Researcher: The target is the BclA C-terminal domain-containing protein from an unclassified Clostridium.
Target sequence: MGPCTSNRPLAICTAPCNGGGNGGAGFTDYAYIYNLGEQEVEKGTDVKFSNNEILSGGITHTPGEEEIALAKAGVYYIEYYAYAQTPTQFGLYLDGNLISVSTVYSQGNSAAPIMGMAIVRIANPGDLTLRLIDTAGMSTTLMDDKPATSDIDSVTASIVIIRIAD
Starting binder, 77 residues: QLSQLELALAMVQSALEAYREYLAGRVDDDTDEIFRRYMDRFFRENGIDPDSPDGRSVRDRFQRLFGQLRDLARRDR

Folding the sequences together gives this model.
Amino acid sequence: MGPCTSNRPLAICTAPCNGGGNGGAGFTDYAYIYNLGEQEVEKGTDVKFSNNEILSGGITHTPGEEEIALAKAGVYYIEYYAYAQTPTQFGLYLDGNLISVSTVYSQGNSAAPIMGMAIVRIANPGDLTLRLIDTAGMSTTLMDDKPATSDIDSVTASIVIIRIAD
Amino acid sequence: QLSQLELALAMVQSALEAYREYLAGRVDDDTDEIFRRYMDRFFRENGIDPDSPDGRSVRDRFQRLFGQLRDLARRDR
Repeated sequence: MGPCTSNRPLAICTAPCNGGGNGGAGFTDYAYIYNLGEQEVEKGTDVKFSNNEILSGGITHTPGEEEIALAKAGVYYIEYYAYAQTPTQFGLYLDGNLISVSTVYSQGNSAAPIMGMAIVRIANPGDLTLRLIDTAGMSTTLMDDKPATSDIDSVTASIVIIRIAD
Repeated sequence: QLSQLELALAMVQSALEAYREYLAGRVDDDTDEIFRRYMDRFFRENGIDPDSPDGRSVRDRFQRLFGQLRDLARRDR
């Protein structure tokens, strides 16, 4: 089997794409992006991410913004986390369109974490967002549920993005 | 101690290796055996106690990831 070759949707390269600097051969396009501290998110709107820990390859993001730009088409592994005050449903959107129902996760308890993960085909470059699809009421709060004495804000939402194939 | 990103990169790399073996179509291997071998190796190489809360979380994530890759392979066959 040669390098990543396929004329079929959702085909996965049998060899990893060229790697970045995390211990050898592997991936070149990846990111870890997160939000520190509390954020109110209105139903039907996107989470803002306050910080970039790592941005590599064609993945870019401006701190404080909702949009994460994916400059390359390909197959992506995406994992996200949020800790919200109310029951929530989140999903991943590209240029304002839901990428797939496989990115949609729901959590029915108050003050509880939600995690989602999916492998998705991104056919065209675009802006990825994490959207609060639904919640009880008009909004939720991403909660920094830290001890009252702490000087350190906590991660209240995060996203890991890895481009795994062409 | 691995960061969230480093752990995700390592898991995805291992799952793609398992997927490559699955695509090779070996009659002697079933998907449960491929999963067990790559998961056991992942725990060993990353120093993760399989019975810890971290180990259970990693197993769940790896299992989901490998399953999604297998589903893609089945749709392509």
Every structure and every binding outcome we discuss is a computational estimate drawn from predicted interfaces; none has been measured. The first mutant carries V12->N, in the binder's helix 1. What does V12 touch, and what does the mutation do?

Modeller: V12 packs against the target's F27, Y77 and I162, a greasy, aromatic patch. The V12->N substitution is predicted to leave the interaction essentially unaltered, so the starting design stays the current lead. N12 still sits against F27 and Y77 and meets I164 in place of I162, though the whole pose shifts and binder R61 loses its packing on M117. Asparagine is small enough to stay in the patch, which may be why losing a greasy side chain costs so little.

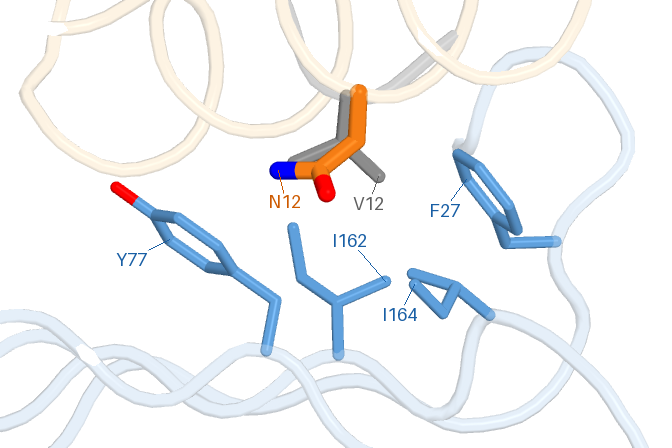
V12->N, with the old binder laid onto the new pose: old side chain gray, new one orange, and target residues F27, Y77, I162 and I164 blue. These views use one predicted model apiece and draw its polar contacts as dashes; the text counts only contacts that most of the models share.

Researcher: Next, on the starting design, L72->F, near the end of helix 3. How does it rate?

Modeller: L72 packs on the target's I119 and little else. For affinity, the mutation is positive, most likely, and F72 enters the current lead. The larger ring reaches L10, V75, I119, V120 and R121. The pose shifts again: the side chain of binder Q68 now hydrogen-bonds to the backbone of M117 rather than I119, and R61 no longer packs on M117. A plausible reason for the gain is the extra nonpolar surface that phenylalanine buries.

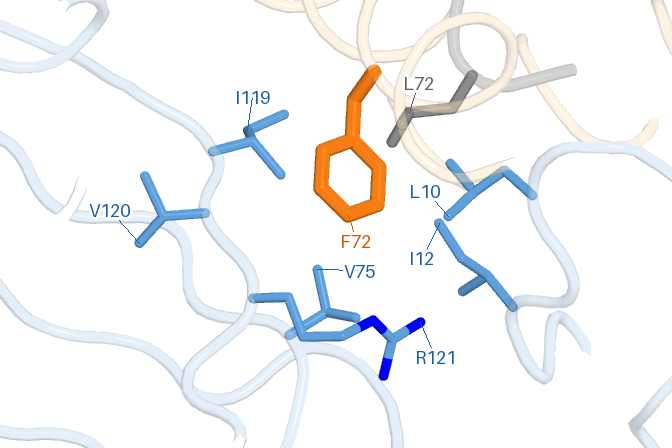
L72->F, with target residues L10, I12, V75, I119, V120 and R121.

Researcher: Now A8->M, on helix 1. What is the binding consequence?

Modeller: A8 is a small residue that only just reaches the target's E79, V160 and I162. The word is decline, as predicted, so A8 stays. M8 does gain packing on Y77, but binder Q4 loses its packing on Y32. My inference is that the longer side chain takes up room its neighbors need, so one new contact comes at the expense of another.

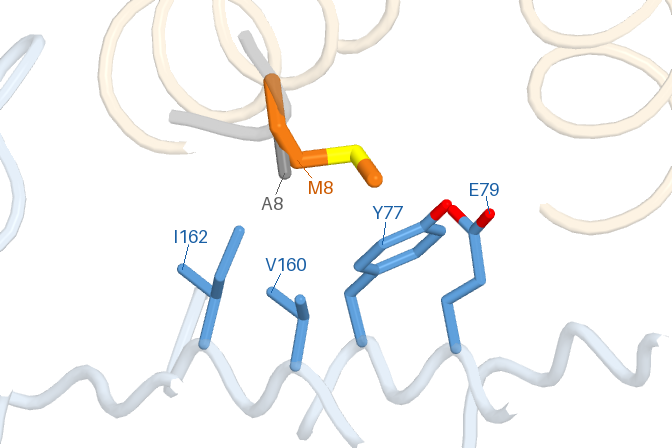
A8->M, with target residues Y77, E79, V160 and I162.

Researcher: A double mutant, then: L16->F/R20->E, both on helix 1. What's the verdict?

Modeller: In the current lead, L16 packs on the target's I12, F27 and I164, while R20 only grazes T14. The verdict is unfavorable: much weaker predicted binding, and neither mutation is kept. The model can't place this mutant reliably, so there are no new contacts to interpret. One change adds bulk at a buried spot and the other reverses a charge; either could be responsible, and nothing here separates them.

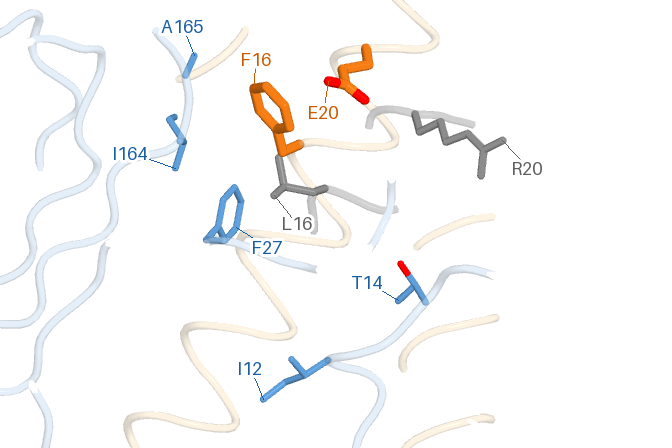
L16->F/R20->E, with target residues I12, T14, F27, I164 and A165.

Researcher: S3->T/L65->I pairs a residue in the loop before helix 1 with one in helix 3. How does it alter the interaction?

Modeller: S3 has no lasting contact with the target; L65 packs on Y77 and I119. The interaction is predicted to be enhanced, and both mutations join the current lead. T3 still touches nothing steadily. I65 keeps Y77 but trades I119 for M117. Isoleucine is as greasy as leucine but shaped differently, so a slightly better fit is possible, though the pair was never split and the credit stays shared.

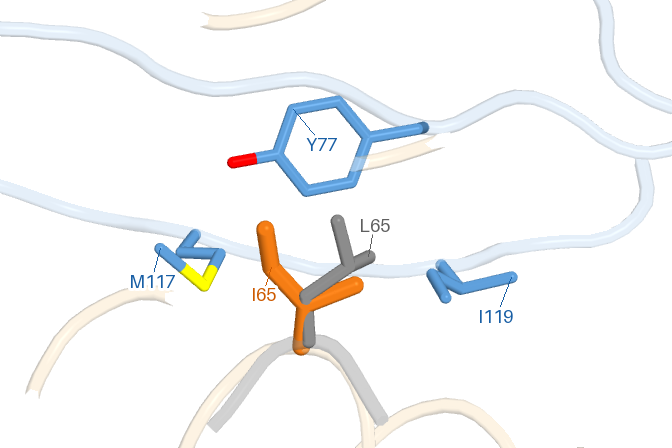
L65->I, with target residues Y77, M117 and I119.

Researcher: Three at once: Q4->P at the start of helix 1, with R64->N and D76->E on helix 3. Positive, negative or null?

Modeller: Q4 hydrogen-bonds to Y32 and packs on it, R64 packs on M117, and D76 both packs on R121 and forms a salt bridge with it. Positive, most likely, for affinity; all three are carried forward. P4 gives up the hydrogen bond but keeps the packing on Y32, N64 still rests on M117, and E76 keeps the salt bridge. Binder Y19 also picks up L10. The likely theme is that the main contacts survive each swap, but the contacts don't show which mutation brings the gain.

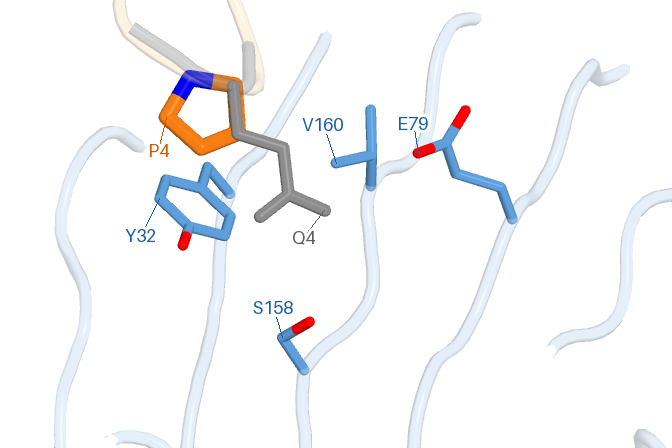
Q4->P, with target residues Y32, E79, S158 and V160.

Researcher: L9->Q puts a polar side chain in the middle of helix 1. A verdict on its consequence?

Modeller: L9 packs on the target's F27, Y30 and I162. The predicted word is none: no real change, so L9 remains. Q9 holds on to F27 and I162 but drops Y30. Elsewhere, R61 regains M117 and Q68 regains its hydrogen bond to the backbone of I119, while V12 loses I162, Y19 loses L10 and I65 loses M117. These gains and losses may simply offset one another.

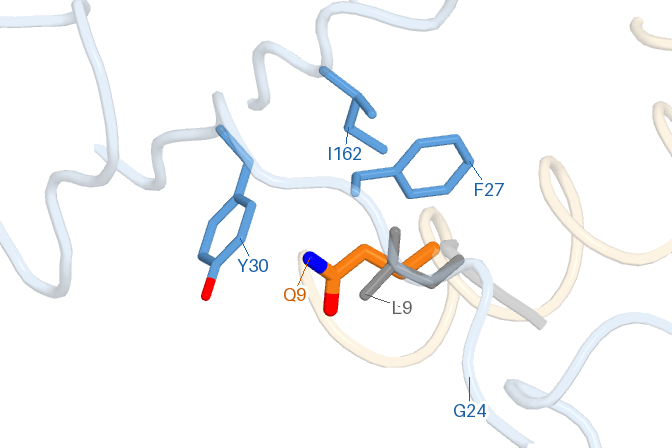
L9->Q, with target residues G24, F27, Y30 and I162.

Researcher: The next mutant is P4->L/L9->W/R61->W. What's the verdict on that?

Modeller: P4 packs on Y32, L9 on F27, Y30 and I162, and R61, on helix 3, forms a salt bridge with the target's E79. Unfavorable: far weaker binding is expected, and the current lead is unchanged. No dependable pose comes out. Tryptophan can't replace arginine's positive charge opposite E79, which may well matter, but two other contact residues change as well, so the blame can't be assigned.

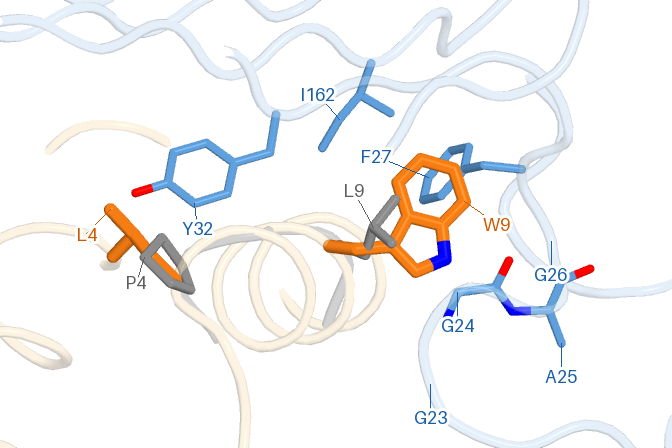
P4->L/L9->W, laid onto the earlier design's pose, with target residues including F27, Y30's neighbor-strand residue Y32, and I162.

Researcher: V12->I/R61->V returns to two of those contact positions. How does it alter the interaction?

Modeller: V12 is on F27, Y77 and I162, and R61 still pairs with E79. The interaction is predicted to be greatly diminished, and neither mutation is adopted. Again the binder has no trustworthy placement. Valine, like tryptophan, carries no charge to answer E79, so losing the salt bridge is a reasonable suspect in both failures. It is only a suspect, because R61 never changes alone.

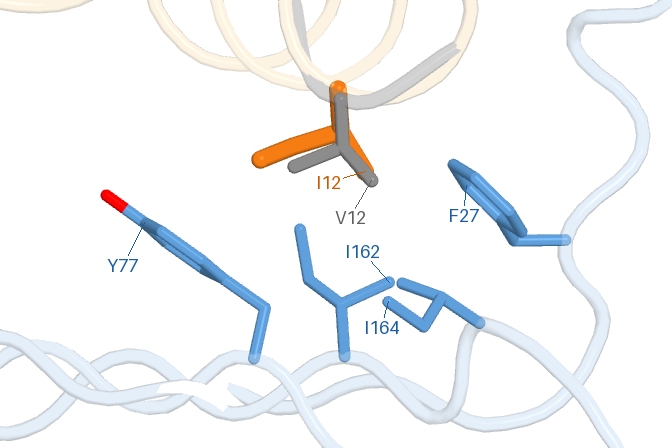
V12->I, with target residues F27, Y77, I162 and I164.

Researcher: F72->L/R77->Q puts the original leucine back at 72 and changes the final residue. How does it rate?

Modeller: F72 packs on L10, V75, I119 and V120, while R77 has no steady contact. Positive, most likely, and both mutations enter the current lead. L72 keeps only V75, and V12, Y19 and L69 each lose a contact. In exchange, Q68 packs on A118 and hydrogen-bonds to the backbone of I119. Perhaps the smaller leucine gives Q68 more room, but R77->Q may contribute too. The value of phenylalanine at 72 evidently depends on its surroundings.

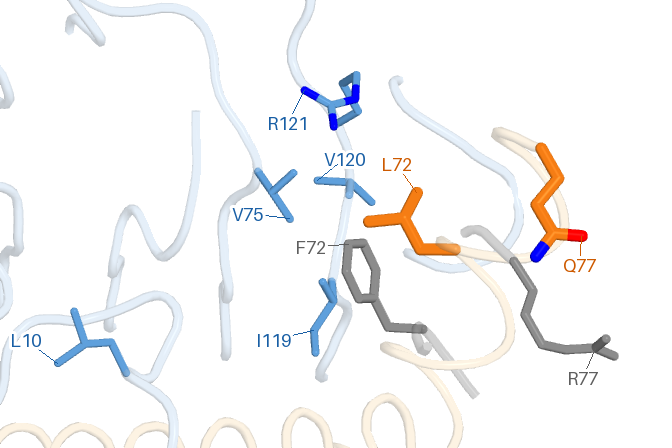
F72->L/R77->Q, with target residues L10, V75, I119, V120 and R121.

Researcher: D54->Y lies at the beginning of helix 3. What is its consequence?

Modeller: D54 has no steady target contact. None, by prediction, so D54 stays. Y54 doesn't reach the target either, and that distance probably explains why even a large change of side chain makes no difference.

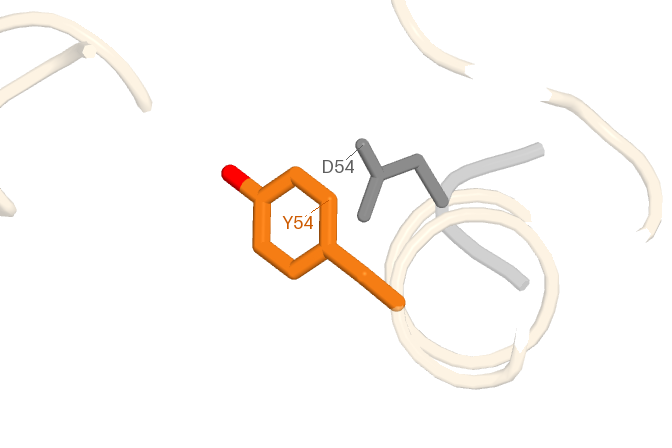
D54->Y, with no target residue close enough to be drawn.

Researcher: V12->N comes back, now with T31->A from helix 2. The verdict?

Modeller: V12 currently packs on F27, Y77 and I164; T31 touches nothing steadily. Unfavorable: much weaker binding is predicted, and both mutations are left out. The pose is too uncertain to read. V12->N is neutral in the starting design, so it isn't harmful in every setting. The trouble may come from T31->A or from the combination, and the contacts don't say which.

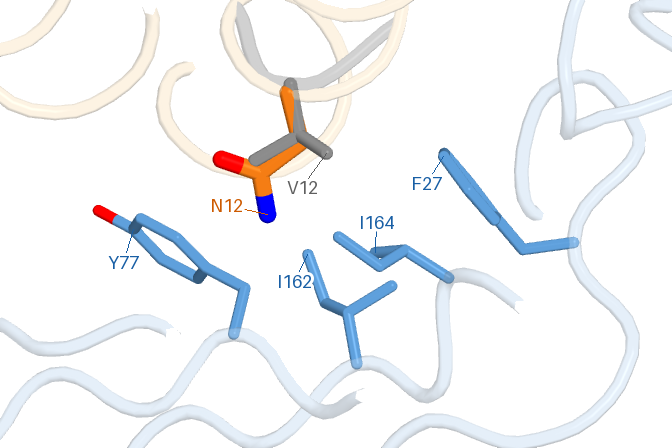
V12->N, laid onto the earlier design's pose, with target residues F27, Y77, I162 and I164.

Researcher: And V12->N/L23->Q, both on helix 1? How does that pair alter the interaction?

Modeller: V12 has the same three partners as before, and L23 has no steady target contact. The interaction is predicted to be enhanced, and the pair becomes part of the current lead. N12 keeps F27, Y77 and I164. R20 now packs on P3, and I65 swaps M117 for I119. Q23 still makes no lasting contact; a polar side chain may suit a position that buries nothing against the target, but its share of the gain is unknown.

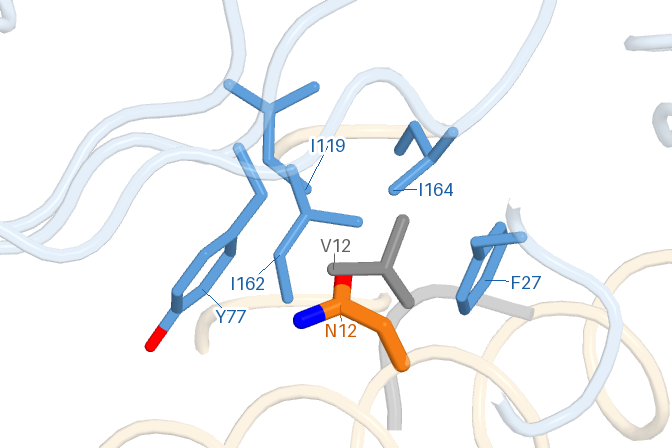
V12->N, with target residues F27, Y77, I119, I162 and I164.

Researcher: S14->A/V27->S/R59->L is spread over helix 1, a loop and helix 3. Positive, negative or null?

Modeller: None of the three old residues holds a steady target contact. Negative, most likely, and by a wide margin; the current lead stands. The predicted placement becomes unreliable, and the contacts offer no explanation. Any harm may be indirect, through the binder's own structure.

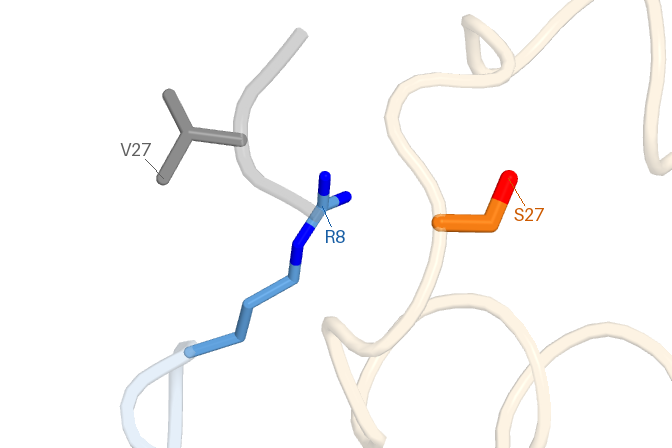
V27->S, laid onto the earlier design's pose, with target residue R8.

Researcher: R59->L/R70->L exchanges two helix 3 arginines for leucines. One word?

Modeller: Neither arginine steadily touches the target. Decline, and a large one by prediction, so both arginines stay. Once more there is no pose to rely on. Swapping two charges for greasy side chains may upset the binder itself. R59->L appears in both this mutant and the previous one, which is suggestive but not proof.

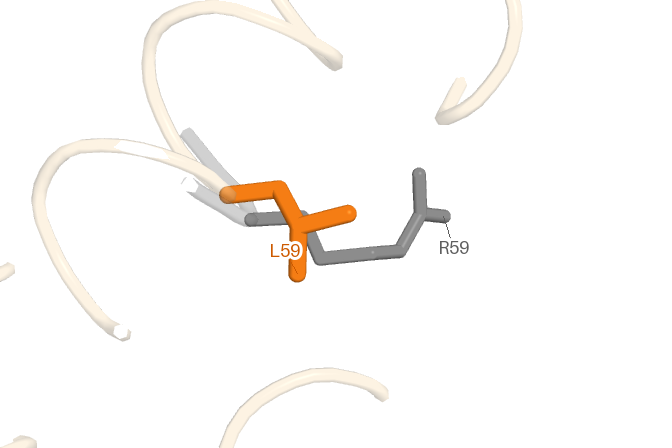
R59->L, laid onto the earlier design's pose, with no target residue close enough to be drawn.

Researcher: So which design comes out on top, and what does it look like?

Modeller: The one that takes in V12->N/L23->Q, predicted to be far better than the start.
Final binder: QLTPLELALAMNQSALEAYREYQAGRVDDDTDEIFRRYMDRFFRENGIDPDSPDGRSVRDRFQNIFGQLRDLARREQ
It differs from the start by S3->T, Q4->P, V12->N, L23->Q, R64->N, L65->I, D76->E and R77->Q.

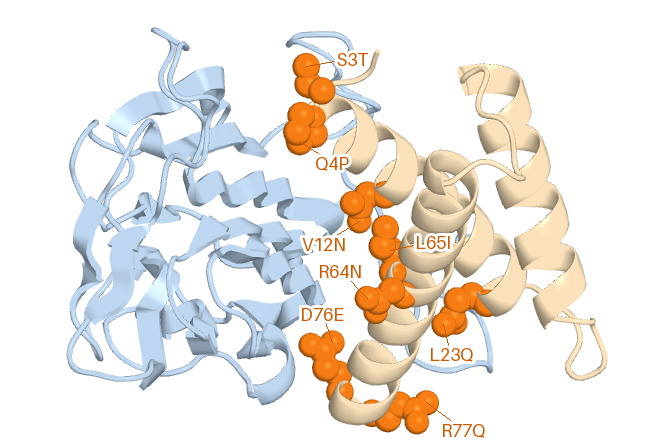
The whole final complex, with the target pale blue, the binder pale orange, and the side chains that differ from the start shown as orange spheres.

Researcher: What does this target want from a binder, then?

Modeller: The predictions favor two helices laid over a greasy, aromatic surface, with a few polar anchors. On helix 1, L5, L9 and L16 cover Y30, I54, F27, I162 and I164, and P4 rests on Y32. Medium-sized nonpolar side chains suit most of this stretch, though glutamine at 9 is tolerated. Position 8 favors something small. Position 12 accepts valine or asparagine, depending on what changes with it.

On helix 3, I65, L69 and L72 pack around Y77, I119 and V75. Position 72 can take leucine or phenylalanine according to context. Q68 hydrogen-bonds to the backbone of M117 and I119, so a side chain that can do this is worth keeping. R61 faces E79 and E76 faces R121, so opposite charges belong there.

Researcher: And what should be avoided?

Modeller: Be wary of removing the positive charge at 61, of added bulk at 8 and perhaps at 16, and of replacing R59 with leucine. Except for A8->M, those warnings come from combined mutants, so they remain suspicions. A residue without target contacts isn't automatically free to change, either: D54->Y is harmless by prediction, yet mutants altered only at noncontact positions can still fail badly.